Side-chain substitutions in a minibinder against an echinoderm fatty-acid binding domain protein

The target was a cytosolic fatty-acid binding proteins domain-containing protein from Echinodermata.

Target sequence, possibly a single domain of the protein: MANEAELLKFAGKWKLEKSENFDEYLRKMEVMLPMRAAAKVMTPTCDIVVQGDSFVIKMNVPVITLHVQKFKINENFEDLLPNGNKQLTQVGWEEGKIVLREVDKGDPPHVVTREVNENGTEMIMTCIKGDVVCKRHYRKM

Starting minibinder sequence: MTPAQKELIKLIKEVGAKADELEELVKDEPDAKAAKKQVRAALDLADDTADYLAKGSLSEKNVKFLVKVLKAIKKELKKGIKEAKAKK

The predicted pose of the binder on its target:
């Protein structure tokens, strides 16, 4: 069980600096071509509010909120993915990472993790679908 | 045609025009990699969006989302044009 101090490292505003394999990930997630093109031109910020074990994560670009996730550690929630699909998602804390894991799709499951470095200045978001691993690197603003 | 579809068509044209303007400003600048990348990405987005809209392959939800995205991209292109003009 994560303690509040570890969870609080995630709180704040984060700026996307770099993405690896993002188009490949979006293609694996069956995102249609115009939406993949849109996603590639955007440089979002990630705003994370933490209250106890509860999270609100907002992915924003100027004037647009792209994605809102609201969850509590160790509770399932229904995530409305940016492509419009709904996903039942299990939330865990594993080895210092917040782990969001697709529940009802057996092979291969969609997994998204977030982790913050020791001094709280960098966050890595890892997105996994099948054999595709995408990494998105954020810096604390 | 829905109001969102009409607005999407307008934004496709506006983004195309702003991308063309930025391209003209930076075409002879060897160190303008970021601006050239921005231009290519915006044109790809506009072209793909126009193609899918014409095919009837976009739901109303997709159209409304792309309207929001193209508005944001237009603002980023305007910023890039301003920066390119400032580098004279």
């Amino acid at each position: 069980m994560a303690n509040e101090a570890e969870l609080l490292k995630f709180a704040g505003k984060w700026k996307l600096e770099k993405s690896e394999n993002f188009d490949e990930y979006l293609r694996k997630m069956e995102v249609m071509l115009p939406m993949r093109a849109a996603a590639k031109v955007m440089t979002p910020t990630c705003d994370i509010v933490v209250q106890g074990d509860s999270f609100v994560i907002k992915m924003n670009v100027p004037v647009i909120t792209l994605h809102v996730q609201k969850f509590k550690i160790n509770e399932n929630f229904e995530d409305l993915l940016p492509n419009g699909n709904k996903q039942l998602t299990q939330v865990g804390w594993e080895e210092g990472k917040i782990v969001l894991r697709e529940v009802d799709k057996g092979d291969p499951p969609h997994v998204v993790t977030r982790e913050v470095n020791e001094n709280g200045t960098e966050m890595i978001m890892t997105c996994i679908k099948g054999d595709v691993v995408c990494k998105r690197h954020y810096r604390k603003m | 045609m829905t109001p969102a579809q009409k607005e999407l068509i307008k934004l496709i044209k506006e983004v195309g025009a702003k991308a063309d303007e930025l391209e003209e400003l930076v075409k002879d600048e060897p160190d303008a990699k970021a601006a050239k990348k921005q231009v290519r990405a915006a044109l790809d987005l506009a072209d793909d969006t126009a193609d899918y809209l014409a095919k009837g392959s976009l739901s109303e939800k997709n159209v409304k989302f792309l309207v929001k995205v193209l508005k944001a991209i237009k603002k980023e292109l305007k910023k890039g044009i301003k920066e390119a003009k400032a580098k004279k």

All structures and binding effects described here were predicted by a model, and experiments might show otherwise.

The first candidate carried L45I in the binder's second helix. The starting design, which served as the initial reference, could not be placed reliably on the target, so L45 had no assignable contacts. The substitution was predicted to weaken binding and was not kept. The placement remained uncertain with isoleucine, leaving no structural explanation.

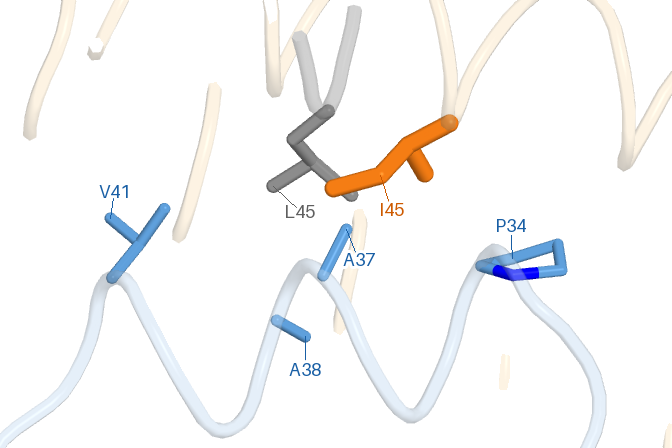
L45I near target P34, A37, A38 and V41, with the old side chain in gray, the new one in orange and target residues in blue. Here and below, any dashes link polar atoms that lie close in one sampled model; the text goes by what most predictions agree on, which may be fewer bonds.

The second candidate combined Y52W in the second helix with N62F in the third, again at positions with no known partners. The pair was computed to be unfavorable and was dropped. The larger aromatic side chains yielded no dependable binding mode, and their effects could not be separated.

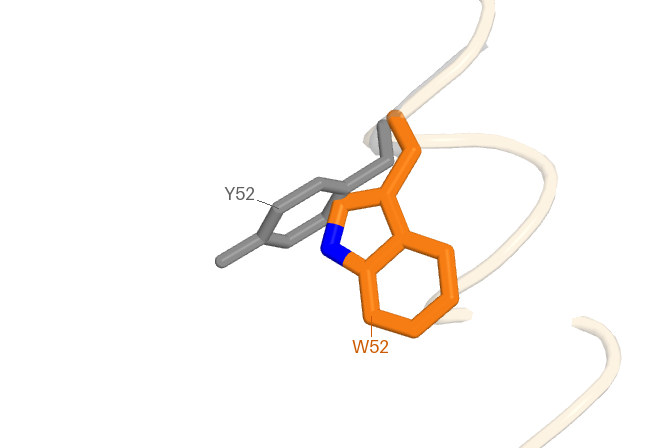
Y52W, with the earlier binder superposed on the new pose and no target residue near enough to draw.

T49A removed a hydroxyl and a methyl group from a second-helix residue whose contacts were likewise undefined. It was expected to hurt, and the starting design remained the reference. This complex was also too uncertain to suggest a cause.

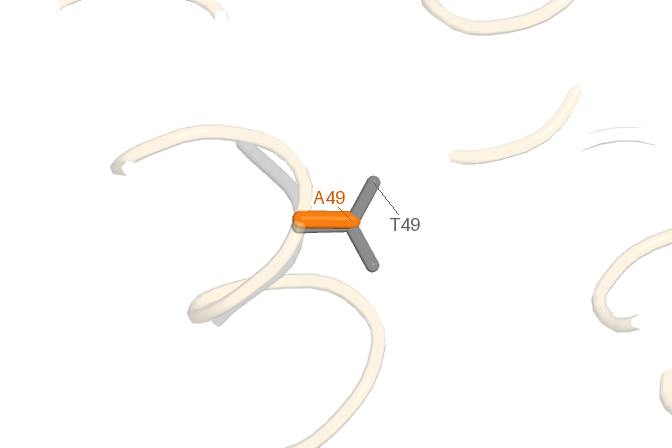
T49A, with the earlier binder superposed on the new pose and no target residue within drawing range.

A41N introduced a polar amide in place of a second-helix alanine with no established partners. The modelled interface improved greatly, and this candidate became the reference. The binder now adopted a credible position, with N41 just grazing target K40 and V41. Asparagine may have offered a polar group that suited this site, although such light contact did not explain the size of the gain.

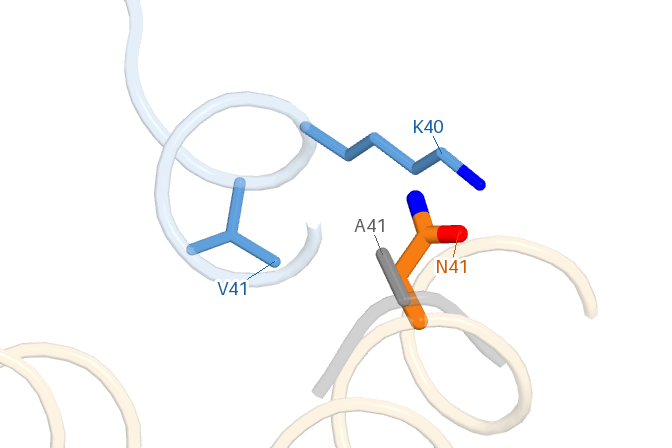
A41N beside target K40 and V41.

In the new reference, binder L45 rested against A37 and A38 of a target helix. L45M exchanged its branched side chain for a longer, more flexible one. The candidate was predicted to bind far more weakly and was set aside. It could no longer be docked with confidence, suggesting that the interface, as it then stood, relied on leucine's fit against the small alanines.

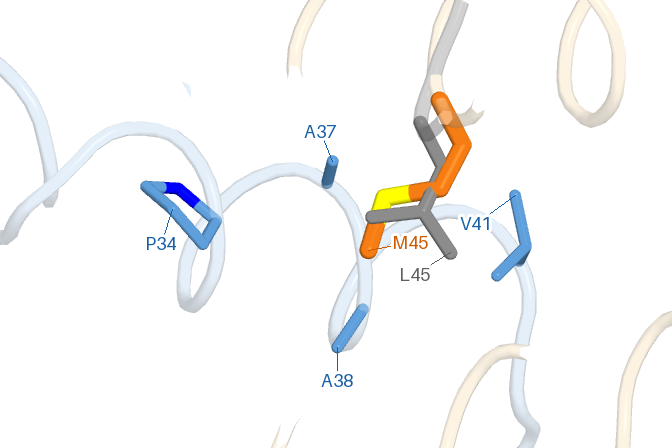
L45M with target P34, A37, A38 and V41.

L66M made the same exchange in the binder's third helix, where the leucine lay against target P34 and M35. The modelled interface deteriorated sharply, so leucine was retained. No reliable binding mode was found for the variant. Because methionine is also hydrophobic, the loss probably reflected shape or flexibility.

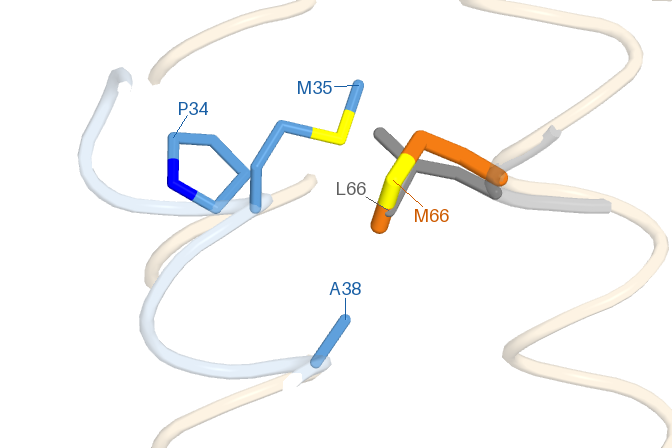
Binder L66M near target P34, M35 and A38, with the variant superposed on the earlier design's pose.

A72Y placed a large aromatic ring on the third helix, where alanine had made no consistent contact with the target. The substitution was predicted to strengthen binding and joined A41N in the reference. Y72 lay against target M42, V61 and P62, and binder L45 gained contact with target V41. The ring apparently reached a nonpolar patch that was too distant for alanine, extending the buried surface.

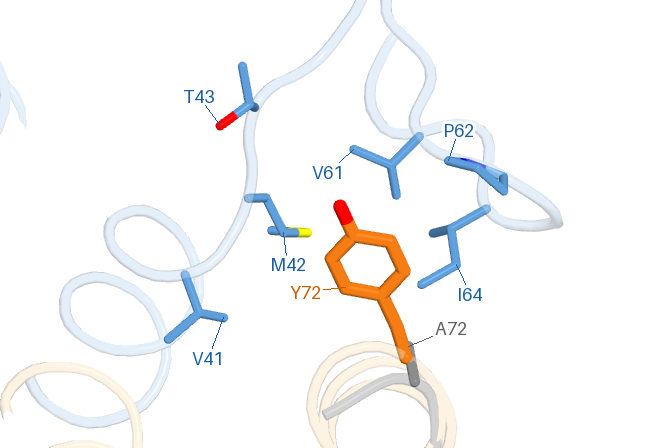
A72Y among target V41, M42, T43, V61, P62 and I64.

D48N removed the charge from a second-helix residue that touched target L33 and P34. Predicted binding was essentially unchanged, and the reference kept aspartate. N48 still met L33 but no longer P34. Neither the charge nor that proline contact seemed critical when the side chain stayed about the same size.

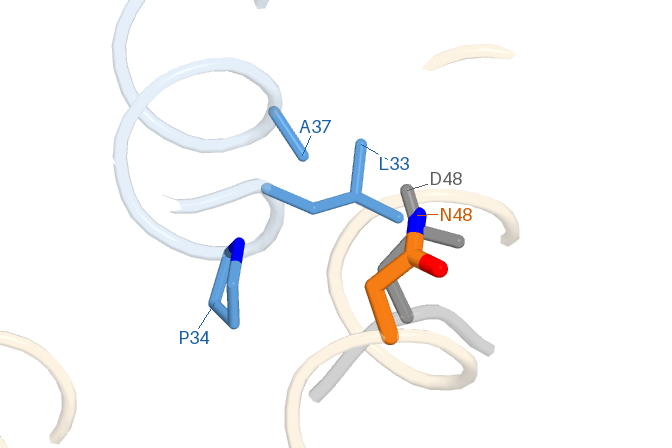
D48N next to target L33, P34 and A37.

F65R put a positively charged side chain in place of a third-helix ring that contacted target M35 and target L66. It was computed to be highly unfavorable and was rejected. R65 formed a hydrogen bond to the backbone of target P82 instead of the former packing. Elsewhere, binder N41 and L58 picked up target V41 and M32, respectively, while binder L45 lost V41 and binder N62 lost M35. The new interactions were probably poor compensation for an aromatic ring seated on hydrophobic side chains.

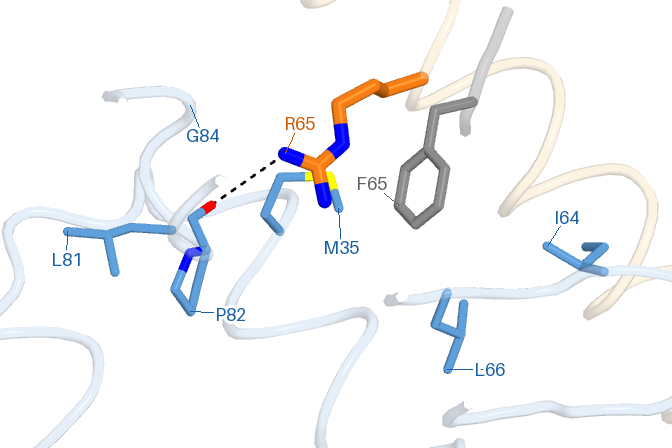
F65R with target M35, I64, L66, L81, P82 and G84.

L45F enlarged the binder leucine that by then contacted target A37, A38 and V41. Much weaker binding was predicted, and the reference stood. F45 reached the same residues and binder L58 gained target P34, but binder D48 lost target L33 and binder N62 lost target M32. The bulky ring may have shifted the binder enough to disturb neighboring contacts while preserving its own.

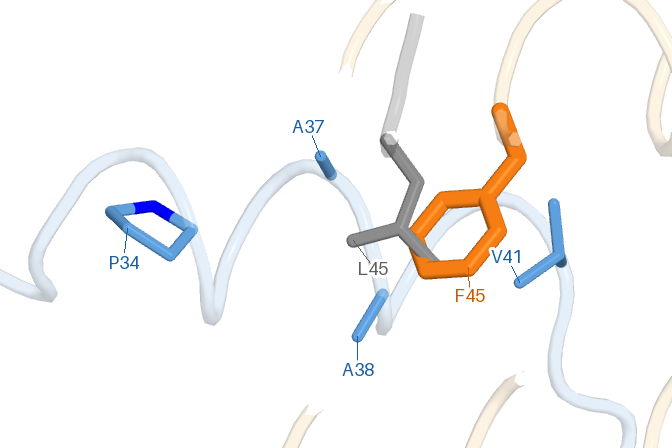
L45F facing target P34, A37, A38 and V41.

K88Q neutralized the side chain of the binder's C-terminal residue, which had no persistent contact with the target. The modelled interface was about the same, and the substitution was not adopted. Glutamine also found no stable partner, consistent with a position outside the interface.

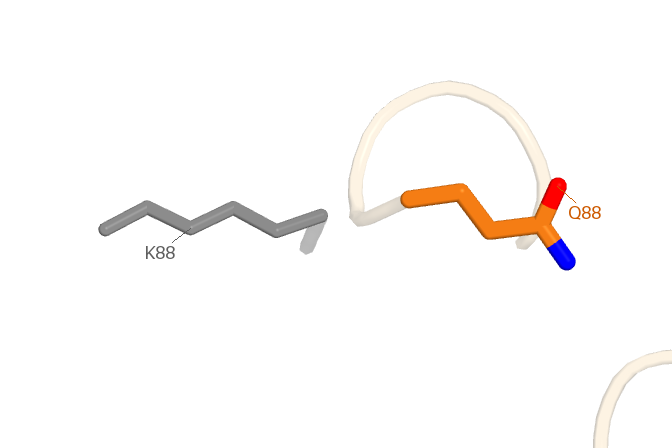
K88Q, with no target residue close enough to be shown.

L58I moved the side-chain branch point of a residue in the loop between the second and third helices, where leucine lightly brushed target M32 and P34. This was expected to hurt considerably and was not carried forward. I58 made no sustained target contact. Binder L45 lost target V41 and binder N62 lost target M32, although binder N41 gained packing against V41. Branching next to the backbone may have altered the loop and the seating of the helices on either side.

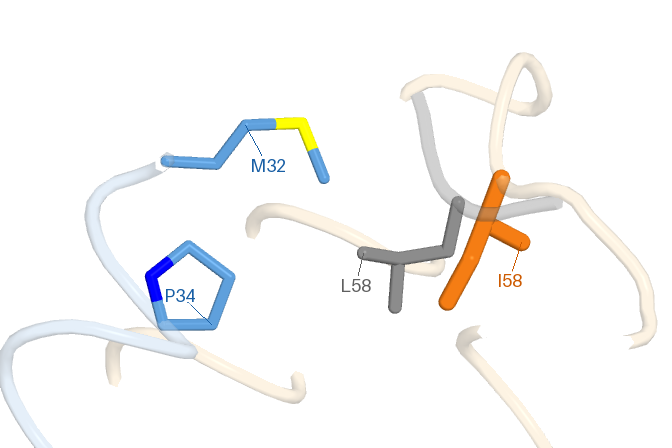
L58I near target M32 and P34.

N41D replaced an amide with a carboxylate at a binder position that, in the current reference, formed a hydrogen bond to the backbone of target K40. The change was computed to be roughly neutral, and asparagine stayed. D41 lay against K40 without that bond, and binder N62 lost contact with target M32. The hydrogen bond therefore appeared replaceable, perhaps because a negative charge near the lysine offset its loss.

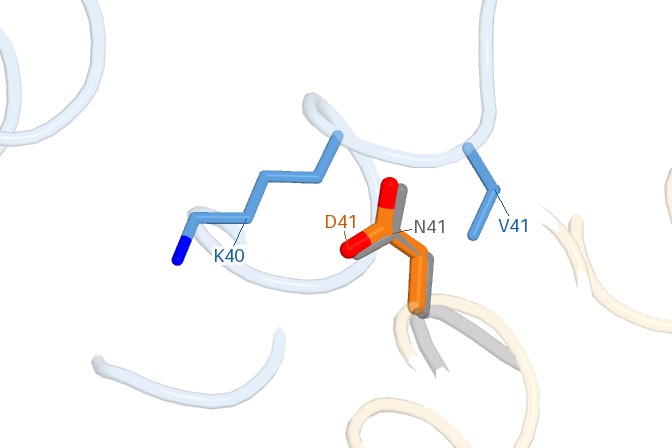
N41D beside target K40 and V41.

The next candidate paired S57K in the loop with I73A in the third helix. Binder S57 had only skimmed target M32, whereas I73 had rested on target V41. The candidate was predicted to bind more tightly, and both substitutions entered the reference. K57 remained at the margin of M32, and A73 made only faint contact with V41, so the contacts did not account for the gain. Relief of crowding near V41 and a benefit from the added charge were both possible, but neither substitution was tested alone.

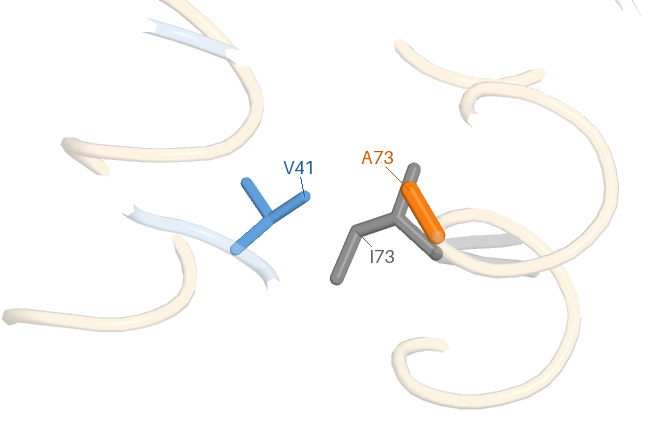
I73A next to target V41.

L45M was then tested in this updated background, with the leucine still contacting target A37, A38 and V41. Predicted binding hardly changed, and leucine was kept. M45 preserved those contacts, while binder V69 gained target M42. The contrast with the earlier large loss suggested that the intervening substitutions, A72Y, S57K and I73A, had left the complex better able to accommodate a flexible side chain here.

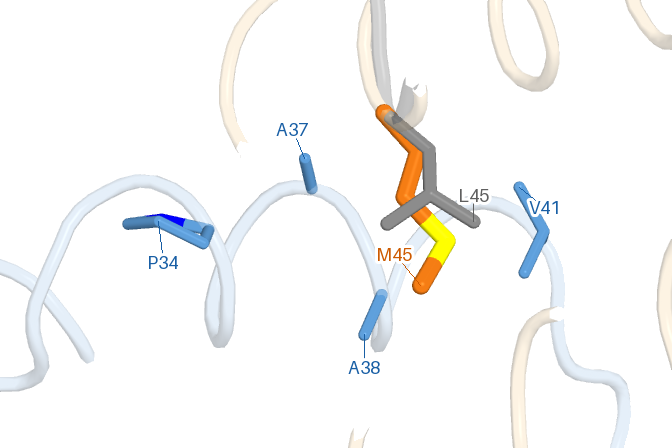
L45M alongside target P34, A37, A38 and V41.

D51S replaced an acidic second-helix residue, which had no regular partner on the target, with a small neutral one. It was expected neither to help nor to hurt, and the reference was left as it was. S51 did not engage the target either, which probably explained the lack of effect.

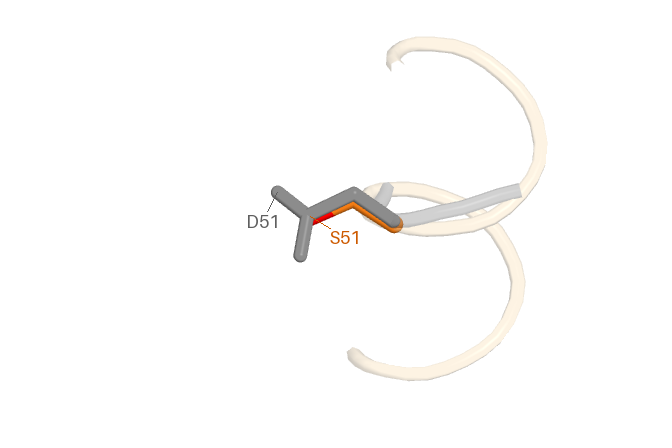
D51S, with no target residue near enough to appear.

The best design overall carried A41N, S57K, A72Y and I73A. It had a confidently modelled interface and was predicted to bind far more tightly than the starting design.

Final sequence: MTPAQKELIKLIKEVGAKADELEELVKDEPDAKAAKKQVRNALDLADDTADYLAKGKLSEKNVKFLVKVLKYAKKELKKGIKEAKAKK

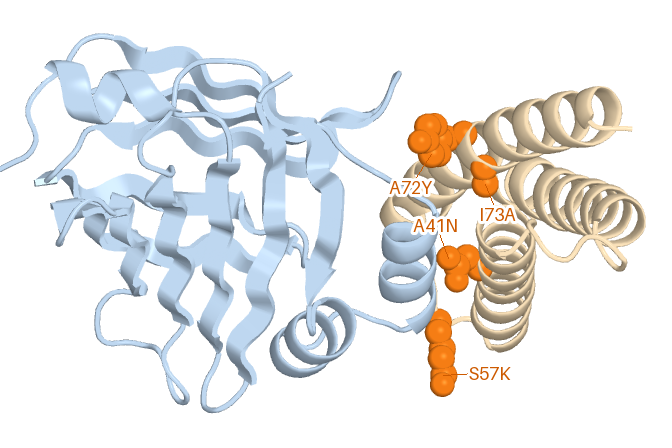
The whole final complex, with the target in pale blue, the binder in pale orange and side chains that differ from the start as orange spheres.

Taken together, the predictions favored a binder whose second and third helices covered a largely hydrophobic target surface, running from M32 to M42 and extending to V61, P62, I64 and L66. On the second helix, binder L45 covered target A37, A38 and V41, binder D48 met L33 and P34, and binder Y52 lay across M32, L33 and P34. On the third, binder N62 contacted target M32 and M35, binder L66 met P34 and M35, and binder V69 and K68 met A38 and I64, respectively. Aromatic rings suited binder position 65, against target M35 and L66, and position 72, against target M42, V61 and P62. Leucine was the preferred or equal-best residue tried at binder positions 45, 58 and 66. Position 41 favored a short polar side chain, asparagine or aspartate, beside target K40, and lysine at 57 with alanine at 73 was favored as a pair.

The predictions argued against arginine at binder position 65, isoleucine or phenylalanine at 45, isoleucine at 58 and methionine at 66, while methionine at 45 was tolerated only in the later background. T49A and the Y52W and N62F pair were also disfavored, though only tested before a reliable binding mode existed. Removing the charge at 48, 51 or 88 made little computed difference, whereas even modest changes in the shape of the hydrophobic side chains could carry a large predicted cost.